# Mutating an antibody against a winged helix DNA-binding protein

The target is a winged helix DNA-binding protein from the bacterial family Streptosporangiaceae, possibly just one domain of it. The site of interest spans several helices, a loop rich in acidic residues and nearby strands.

Target sequence: MSDDDTRPGDTQPDGTASDRHGPGGTAADRDVPDRHGPELGVPELDPVIHAQARLRVVATLNVLPDGDEMAFNSMKQLLGMTAGNLSVHLTKLEDAGYVRINKTHRGRTPVTFVALTKRGRLAFEEYTKAVRALLDNAGGRP

Starting antibody Fv: VH: QVKLVESGGGVVQPGRSLRLSCEASGFISLNDVMHWVRQAPGKGLEWVAVILLFLGLKYYADSVKGRFTISRDNSKNTVFMQMDSLRAEDTAVYYCHRSYHRGGKYFDYWGQGTLVTVSS VL: DIQMTQSPSTLSASVGDRVTITCRASQFIGRSLAWYQQKPGKAPKLLIYKASTLESGVPSRFSGSGSETHFTLTISSLQPDDVATYYCQESRYLSWTFGQGTKVEIK

A model of the two together, with the target as the first chain:
Amino acid sequence: MSDDDTRPGDTQPDGTASDRHGPGGTAADRDVPDRHGPELGVPELDPVIHAQARLRVVATLNVLPDGDEMAFNSMKQLLGMTAGNLSVHLTKLEDAGYVRINKTHRGRTPVTFVALTKRGRLAFEEYTKAVRALLDNAGGRP
Amino acid sequence: QVKLVESGGGVVQPGRSLRLSCEASGFISLNDVMHWVRQAPGKGLEWVAVILLFLGLKYYADSVKGRFTISRDNSKNTVFMQMDSLRAEDTAVYYCHRSYHRGGKYFDYWGQGTLVTVSS
Amino acid sequence: DIQMTQSPSTLSASVGDRVTITCRASQFIGRSLAWYQQKPGKAPKLLIYKASTLESGVPSRFSGSGSETHFTLTISSLQPDDVATYYCQESRYLSWTFGQGTKVEIK
Repeated sequence: MSDDDTRPGDTQPDGTASDRHGPGGTAADRDVPDRHGPELGVPELDPVIHAQARLRVVATLNVLPDGDEMAFNSMKQLLGMTAGNLSVHLTKLEDAGYVRINKTHRGRTPVTFVALTKRGRLAFEEYTKAVRALLDNAGGRP
Repeated sequence: QVKLVESGGGVVQPGRSLRLSCEASGFISLNDVMHWVRQAPGKGLEWVAVILLFLGLKYYADSVKGRFTISRDNSKNTVFMQMDSLRAEDTAVYYCHRSYHRGGKYFDYWGQGTLVTVSS
Repeated sequence: DIQMTQSPSTLSASVGDRVTITCRASQFIGRSLAWYQQKPGKAPKLLIYKASTLESGVPSRFSGSGSETHFTLTISSLQPDDVATYYCQESRYLSWTFGQGTKVEIK
């Protein structure tokens, strides 16, 4: 029941008609090469996602089709994380609204499933755009 | 729209290698997912491998683990599959498949396929 | 390892008939099931995802239902253009297992 919901609305691919090859250098942010006065003009990365453990969690969940869930134990094995470590990071992602944690039972055994929310998938999409822009700027400099 | 074009298929003897390419026209986001799916002649579809472009996350079917490697060349929007130690049972049409969600919609694209024949 | 079993393997029907294809998963997959259509010499085409959601551009005579381990694809009135092989695929596990396929023919 809880792990098989119809996905929230279909997502539109936007191959991004805007060829976001990133403006050069400090122009990695949109159209304002120097929009952060004292800042370097680097795209801001979502701090909830921009952490090694949470980035790996979100990227792994993104492999699944929209609305699909992954078992906690499967994630633990795939990511090589302890249960405590994974649990802490999932809680932080849940607090940001990026994952949904479904605790249920298989018979008498508690089982936990995790899904990337629509908000979490969109946030990861935005994160990867920002990373792409950063990498394009670095790769475009001699 | 987005188009996917596979290449690199051919006829090879068992134990040899081939490298398949899947070239995508248009923009591919780092959060997109690209798959290889194969179909032996007269048989059904079999999933082979997937790459999530971010961090190069990759997963393989048990039948190909250790022999096949999926990878990407970001500068050319091309996904590769290196196929080593080929066996007769790897004979199939190999499809490149992309599915993703963007802006609230779901999208599903397939290439035309490239034939790999492994025979003595 | 998850097994996806389709029934029947081959189905022959007349134009206008209601056609039903079933797919059974050996393990719980919730509603993480897709249906694909493949015509000879062509790549597969997605018809239905999440068990019952029609892909854009797919004729409304196609419908999907089911959950957990039992799923059906229904063609309410078979048309000549529907002659194809149909595959179910689970997407719950990182195995992406396809069913063996159901070939639909016109009598």

Antibody residues carry H: or L: for the heavy or light chain and are numbered sequentially along each chain, while target residues have no prefix. All structures and outcomes here are computed predictions, untested by experiment. Each mutant is built on and compared with the baseline, the best design so far.

## H:Leu55Gln + L:Arg31Asn

After these mutations, the predicted affinity is lower. In the baseline, H:Leu55 in CDR-H2 rests against Leu55 and Arg56 on a target helix, while L:Arg31 in CDR-L1 has no consistent partner. The mutant cannot be placed reliably, so its contacts are unknown. Polar glutamine may suit that greasy spot poorly, but the two mutations are not tested separately.

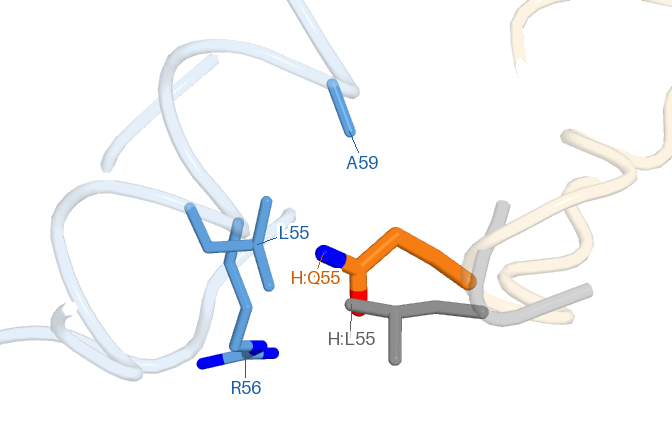
H:Leu55Gln, with the old side chain gray, the new one orange, and target Leu55, Arg56 and Ala59 blue. The close-ups each come from a single predicted structure, whose polar contacts are dashed; only those that persist from model to model count as bonds in the text.

## H:Leu57Ile + L:Arg31Met

The predicted consequence is preserved binding. H:Leu57 in CDR-H2 grazes Ala59 and Thr60, whereas isoleucine leans on Arg56 in a shifted pose. L:Met31 only brushes Asp68. These small exchanges seem to offer little, and the baseline stays.

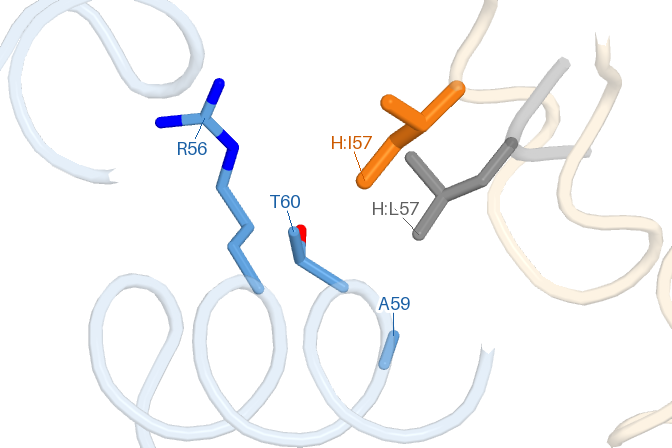
H:Leu57Ile with target Arg56, Ala59 and Thr60.

## H:Tyr109Arg + L:Arg31Lys

Put simply, this mutant is expected to stick about as before. Neither residue at H:109 in CDR-H3 engages the target, and L:Lys31 keeps its positive charge but hardly reaches Asp68. The pose moves and L:Lys50 meets Gly67, with no evident benefit. Neither mutation is kept.

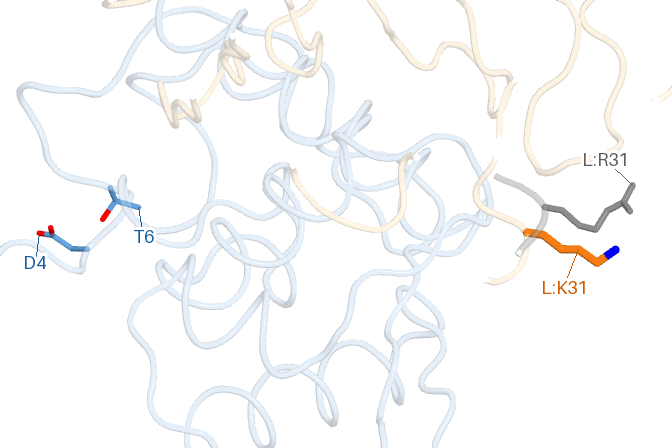
L:Arg31Lys with target Asp4 and Thr6.

## H:Tyr59Trp

In the modelled complex, this is an affinity-enhancing change. The CDR-H2 tyrosine lies against Leu78, and tryptophan reaches both Leu78 and Val63. Its larger ring plausibly covers this hydrophobic patch better. The pose also adjusts, bringing L:Lys50 against Gly67. This mutant becomes the baseline.

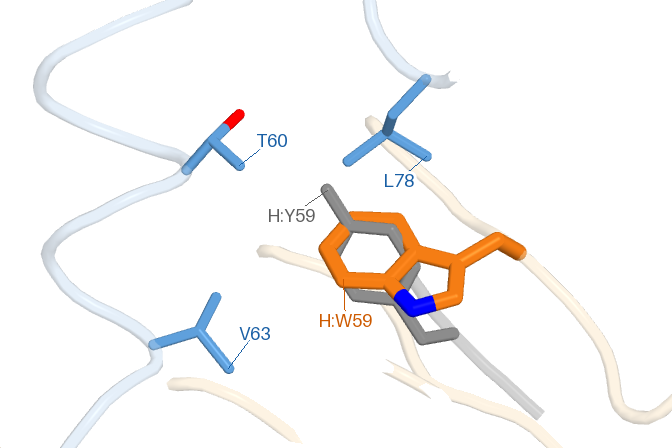
H:Tyr59Trp with target Thr60, Val63 and Leu78.

## H:Tyr106Leu + L:Ser91Gly

With this pair, computed affinity is about the same. Leucine gives up the CDR-H3 tyrosine's contact with Pro65, and glycine in CDR-L3 lacks the hydroxyl that bonded to Asp68. As the pose shifts, L:Leu94 gains Ser74, while H:Gly103 loses Glu125 and L:Lys50 leaves Gly67. The contacts do not explain why these losses cost so little. The baseline is unchanged.

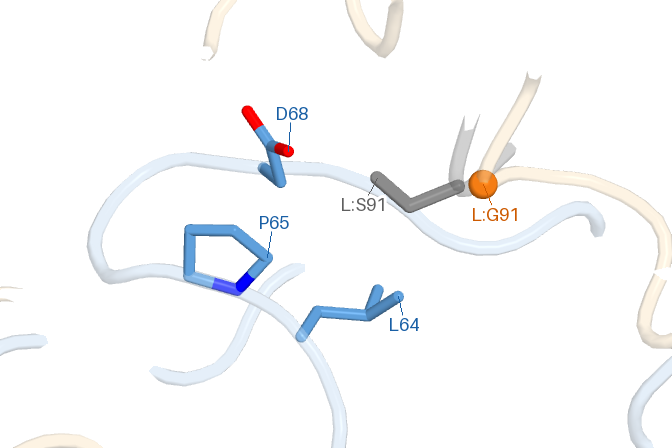
L:Ser91Gly with target Leu64, Pro65 and Asp68.

## H:Leu30Glu

The modelled result is preserved binding. H:Leu30 in CDR-H1 sits against Thr128 and Arg132, and glutamate replaces that packing with a salt bridge to Arg132. CDR-H2 gains contact with Phe124 and Ala59, but H:His101 loses hydrogen bonds to Arg121 and the Leu64 backbone. Gains and losses may cancel, and the mutation is set aside.

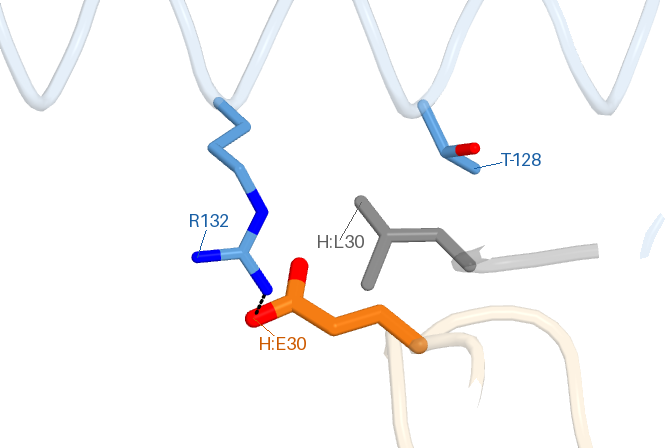
H:Leu30Glu with target Thr128 and Arg132.

## H:Asn31Ser + L:Arg92Leu

In short, the antibody is predicted to hold on much as before. Serine in CDR-H1 retains asparagine's contact with Phe124 and its backbone hydrogen bond to Asn62, which needs no particular side chain. In CDR-L3, leucine forfeits the salt bridge to Glu69 but still touches Glu69 and Phe113, and adds Met70. Extra nonpolar contact may offset the lost charge pair. The baseline stands.

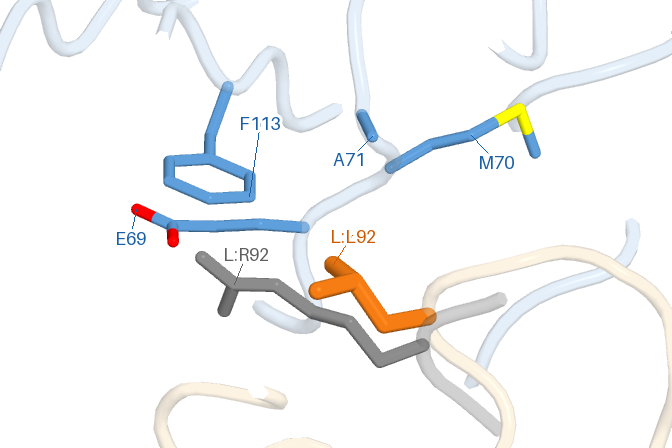
L:Arg92Leu with target Glu69, Met70, Ala71 and Phe113.

## H:Gly103Pro

This CDR-H3 mutation is computed to be affinity-neutral. Glycine's backbone hydrogen bonds to Glu125, whereas proline, which has no amide hydrogen, nestles against Lys118 and Leu122. H:His101 also loses its bonds to Leu64 and Arg121. Packing seems to replace polar contacts about evenly, and glycine stays.

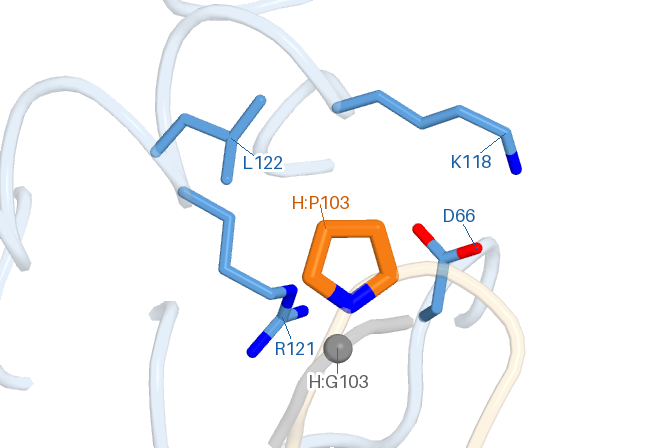
H:Gly103Pro, with the old binder laid onto the new pose, and target Asp66, Lys118, Arg121 and Leu122.

## L:Tyr49Val + L:Tyr93Leu

After both mutations, predicted affinity is essentially level. Framework residue L:49 loses a faint contact with Pro65, and L:93 in CDR-L3 gains one with Ser74. The shifted pose also separates H:Trp59 from Val63 and H:Gly103 from Glu125. Both mutated positions look peripheral in this baseline, which is retained.

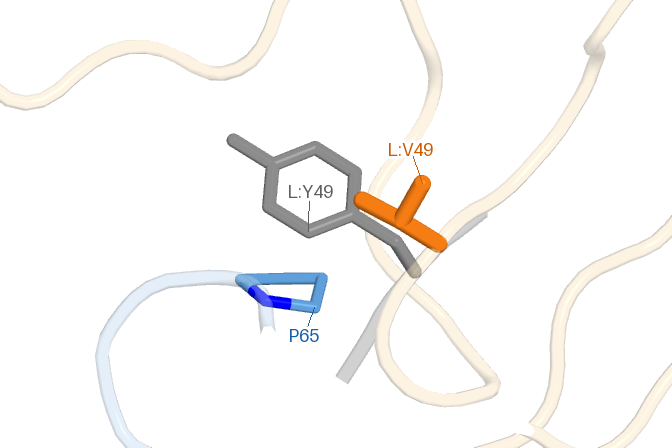
L:Tyr49Val with target Pro65.

## H:Lys58Gly + L:Trp96Phe

The predicted consequence is strengthened binding. H:Lys58 in CDR-H2 only skims Met1, and glycine has no lasting contact. In CDR-L3, phenylalanine keeps tryptophan's hold on Val63 but lets go of Leu64. The antibody resettles with H:Leu52 against Thr60 and H:Leu55 against Ala59, while H:Gly103 and L:Lys50 release Glu125 and Gly67.

A smaller ring or a more flexible loop might let CDR-H2 sit closer to the helix, though neither mutation can be credited alone. Both enter the baseline.

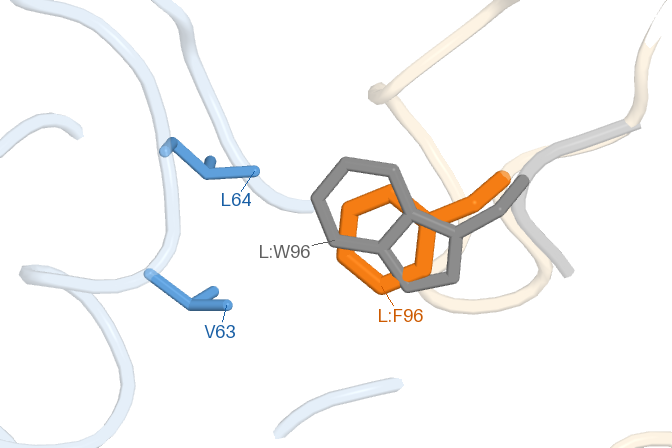
L:Trp96Phe with target Val63 and Leu64.

## L:Arg31Pro

Put simply, proline is expected to leave the grip about as it was. The pose moves, but both old and new residues merely graze Asp68, suggesting that arginine's charge contributes little here. The mutation is not carried forward.

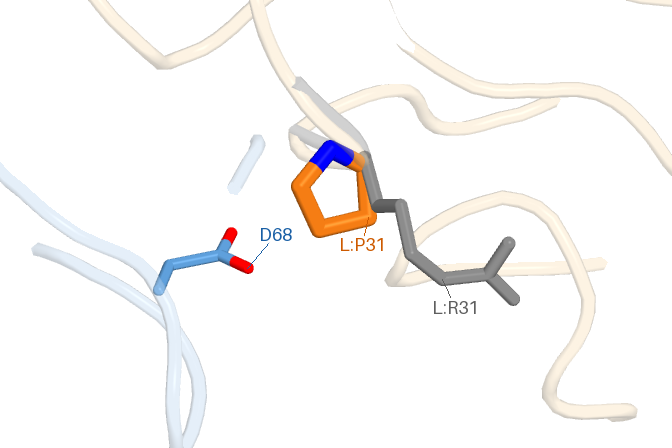
L:Arg31Pro, with the old binder laid onto the new pose, and target Asp68.

## H:Val33Ser + L:Ser32Thr

For the modelled complex, this pair is affinity-enhancing. In CDR-H1, serine keeps only a trace of valine's contact with Val63. In CDR-L1, threonine, larger by a methyl group, presses on Asp68 and Glu69, which serine scarcely reached.

New hydrogen bonds join L:Gln27 to Arg106, the L:Arg92 backbone to the Ala71 backbone, and the L:Tyr93 backbone to Ser74. Those from H:His101 to Arg121 and L:Ser91 to Asp68 disappear, as does H:Leu30's contact with Thr128. A better seated light chain may outweigh these losses, although each mutation's share is unknown. This mutant is the new baseline.

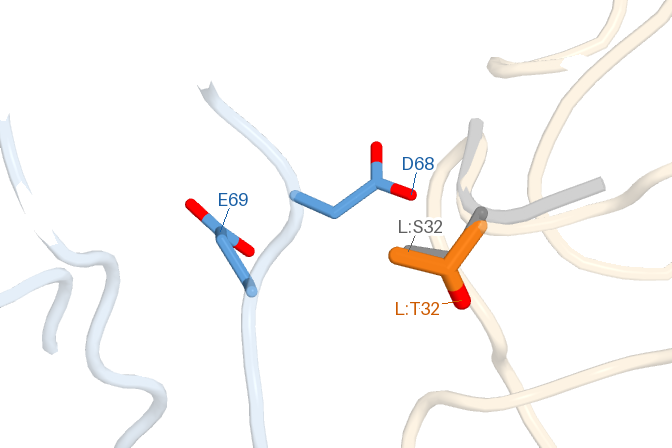
L:Ser32Thr with target Asp68 and Glu69.

## L:Phe28Tyr + L:Arg92Lys

After these mutations, computed affinity is lower. Tyrosine in CDR-L1 keeps phenylalanine's contact with Arg106 and adds Phe113, and lysine reproduces arginine's contacts, including the Glu69 salt bridge. The cost may lie with their neighbours: L:Gln27 loses its hydrogen bond to Arg106, and L:Tyr93 comes away from Phe113. The pair is dropped.

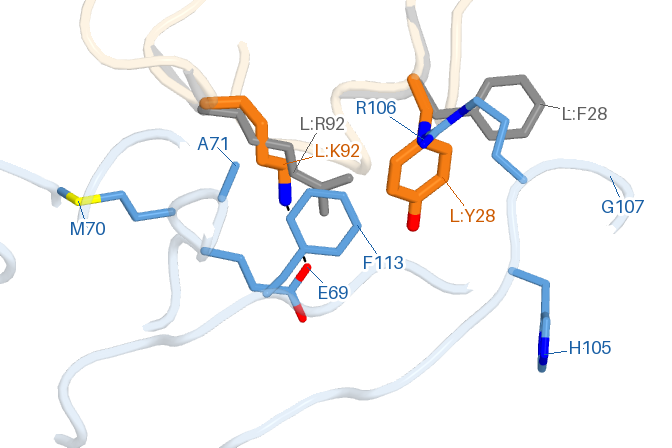
L:Phe28Tyr + L:Arg92Lys with target residues including Glu69, Met70, Ala71, Arg106 and Phe113.

## H:Ser33Ile + H:Trp59Tyr

The predicted result is greatly weakened binding. Isoleucine restores packing against Val63, and tyrosine keeps Leu78 while adding a hydrogen bond to Thr60. However, the pose shifts, and CDR-L3 loses its backbone bonds to Ala71 and Ser74, along with L:Leu94's contact with Ser74. Local gains in the heavy chain apparently unseat the light chain, and either mutation could be responsible. The baseline stays.

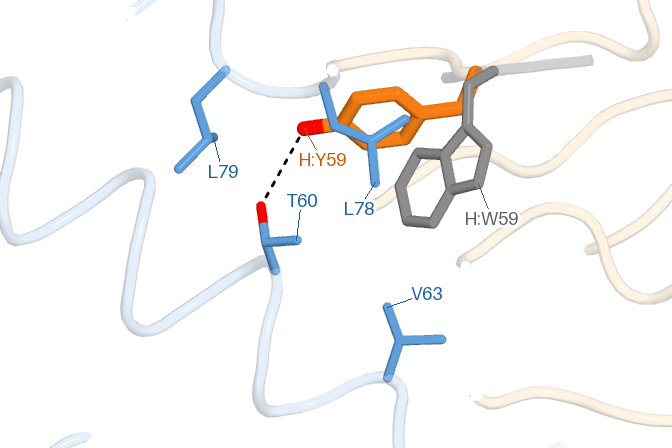
H:Trp59Tyr with target Thr60, Val63, Leu78 and Leu79.

## The resulting design

The best design combines H:Val33Ser + H:Lys58Gly + H:Tyr59Trp + L:Ser32Thr + L:Trp96Phe. It is predicted to bind far better than the starting antibody, and its interface is modelled with confidence.

Final sequences: VH: QVKLVESGGGVVQPGRSLRLSCEASGFISLNDSMHWVRQAPGKGLEWVAVILLFLGLGWYADSVKGRFTISRDNSKNTVFMQMDSLRAEDTAVYYCHRSYHRGGKYFDYWGQGTLVTVSS VL: DIQMTQSPSTLSASVGDRVTITCRASQFIGRTLAWYQQKPGKAPKLLIYKASTLESGVPSRFSGSGSETHFTLTISSLQPDDVATYYCQESRYLSFTFGQGTKVEIK

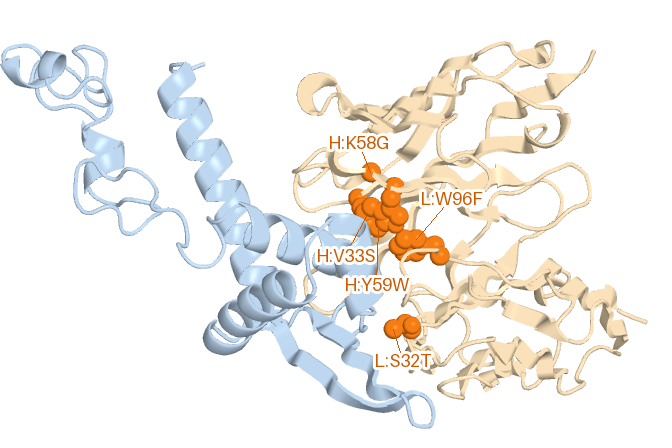
The whole final complex, with the target pale blue, the antibody pale orange, and side chains that differ from the start as orange spheres.

## What this target wants

On the target's helices, the predictions favor hydrophobic side chains. H:Leu52 and H:Leu55 cover the stretch from Leu55 to Val63, and aromatic H:Phe54 reaches Leu55, Tyr127, Thr128 and Val131. H:Leu57, H:Trp59 and L:Leu94 gather around Leu78, with tryptophan preferred to tyrosine at H:59. Near Val63, the smaller H:Ser33 and L:Phe96 are favored, each as part of a pair.

Around the acidic loop and strands, the predictions favor close packing and hydrogen bonds, often through the backbone. L:Thr32 fits against Asp68 and Glu69, L:Arg92 and L:Tyr93 bond to Ala71 and Ser74, and L:Gln27 and L:Phe28 hold Arg106. H:His101 and L:Lys50 bond to the Asp66 backbone. Salt bridges appear less decisive, since mutants that add one at H:30 or remove one at L:92 come out about level.

The changes to avoid, all seen only in pairs, are a polar residue at H:55, tyrosine at L:28 with lysine at L:92, and above all isoleucine at H:33 with tyrosine at H:59. The predictions favor keeping both chains seated together over adding a contact at any single position.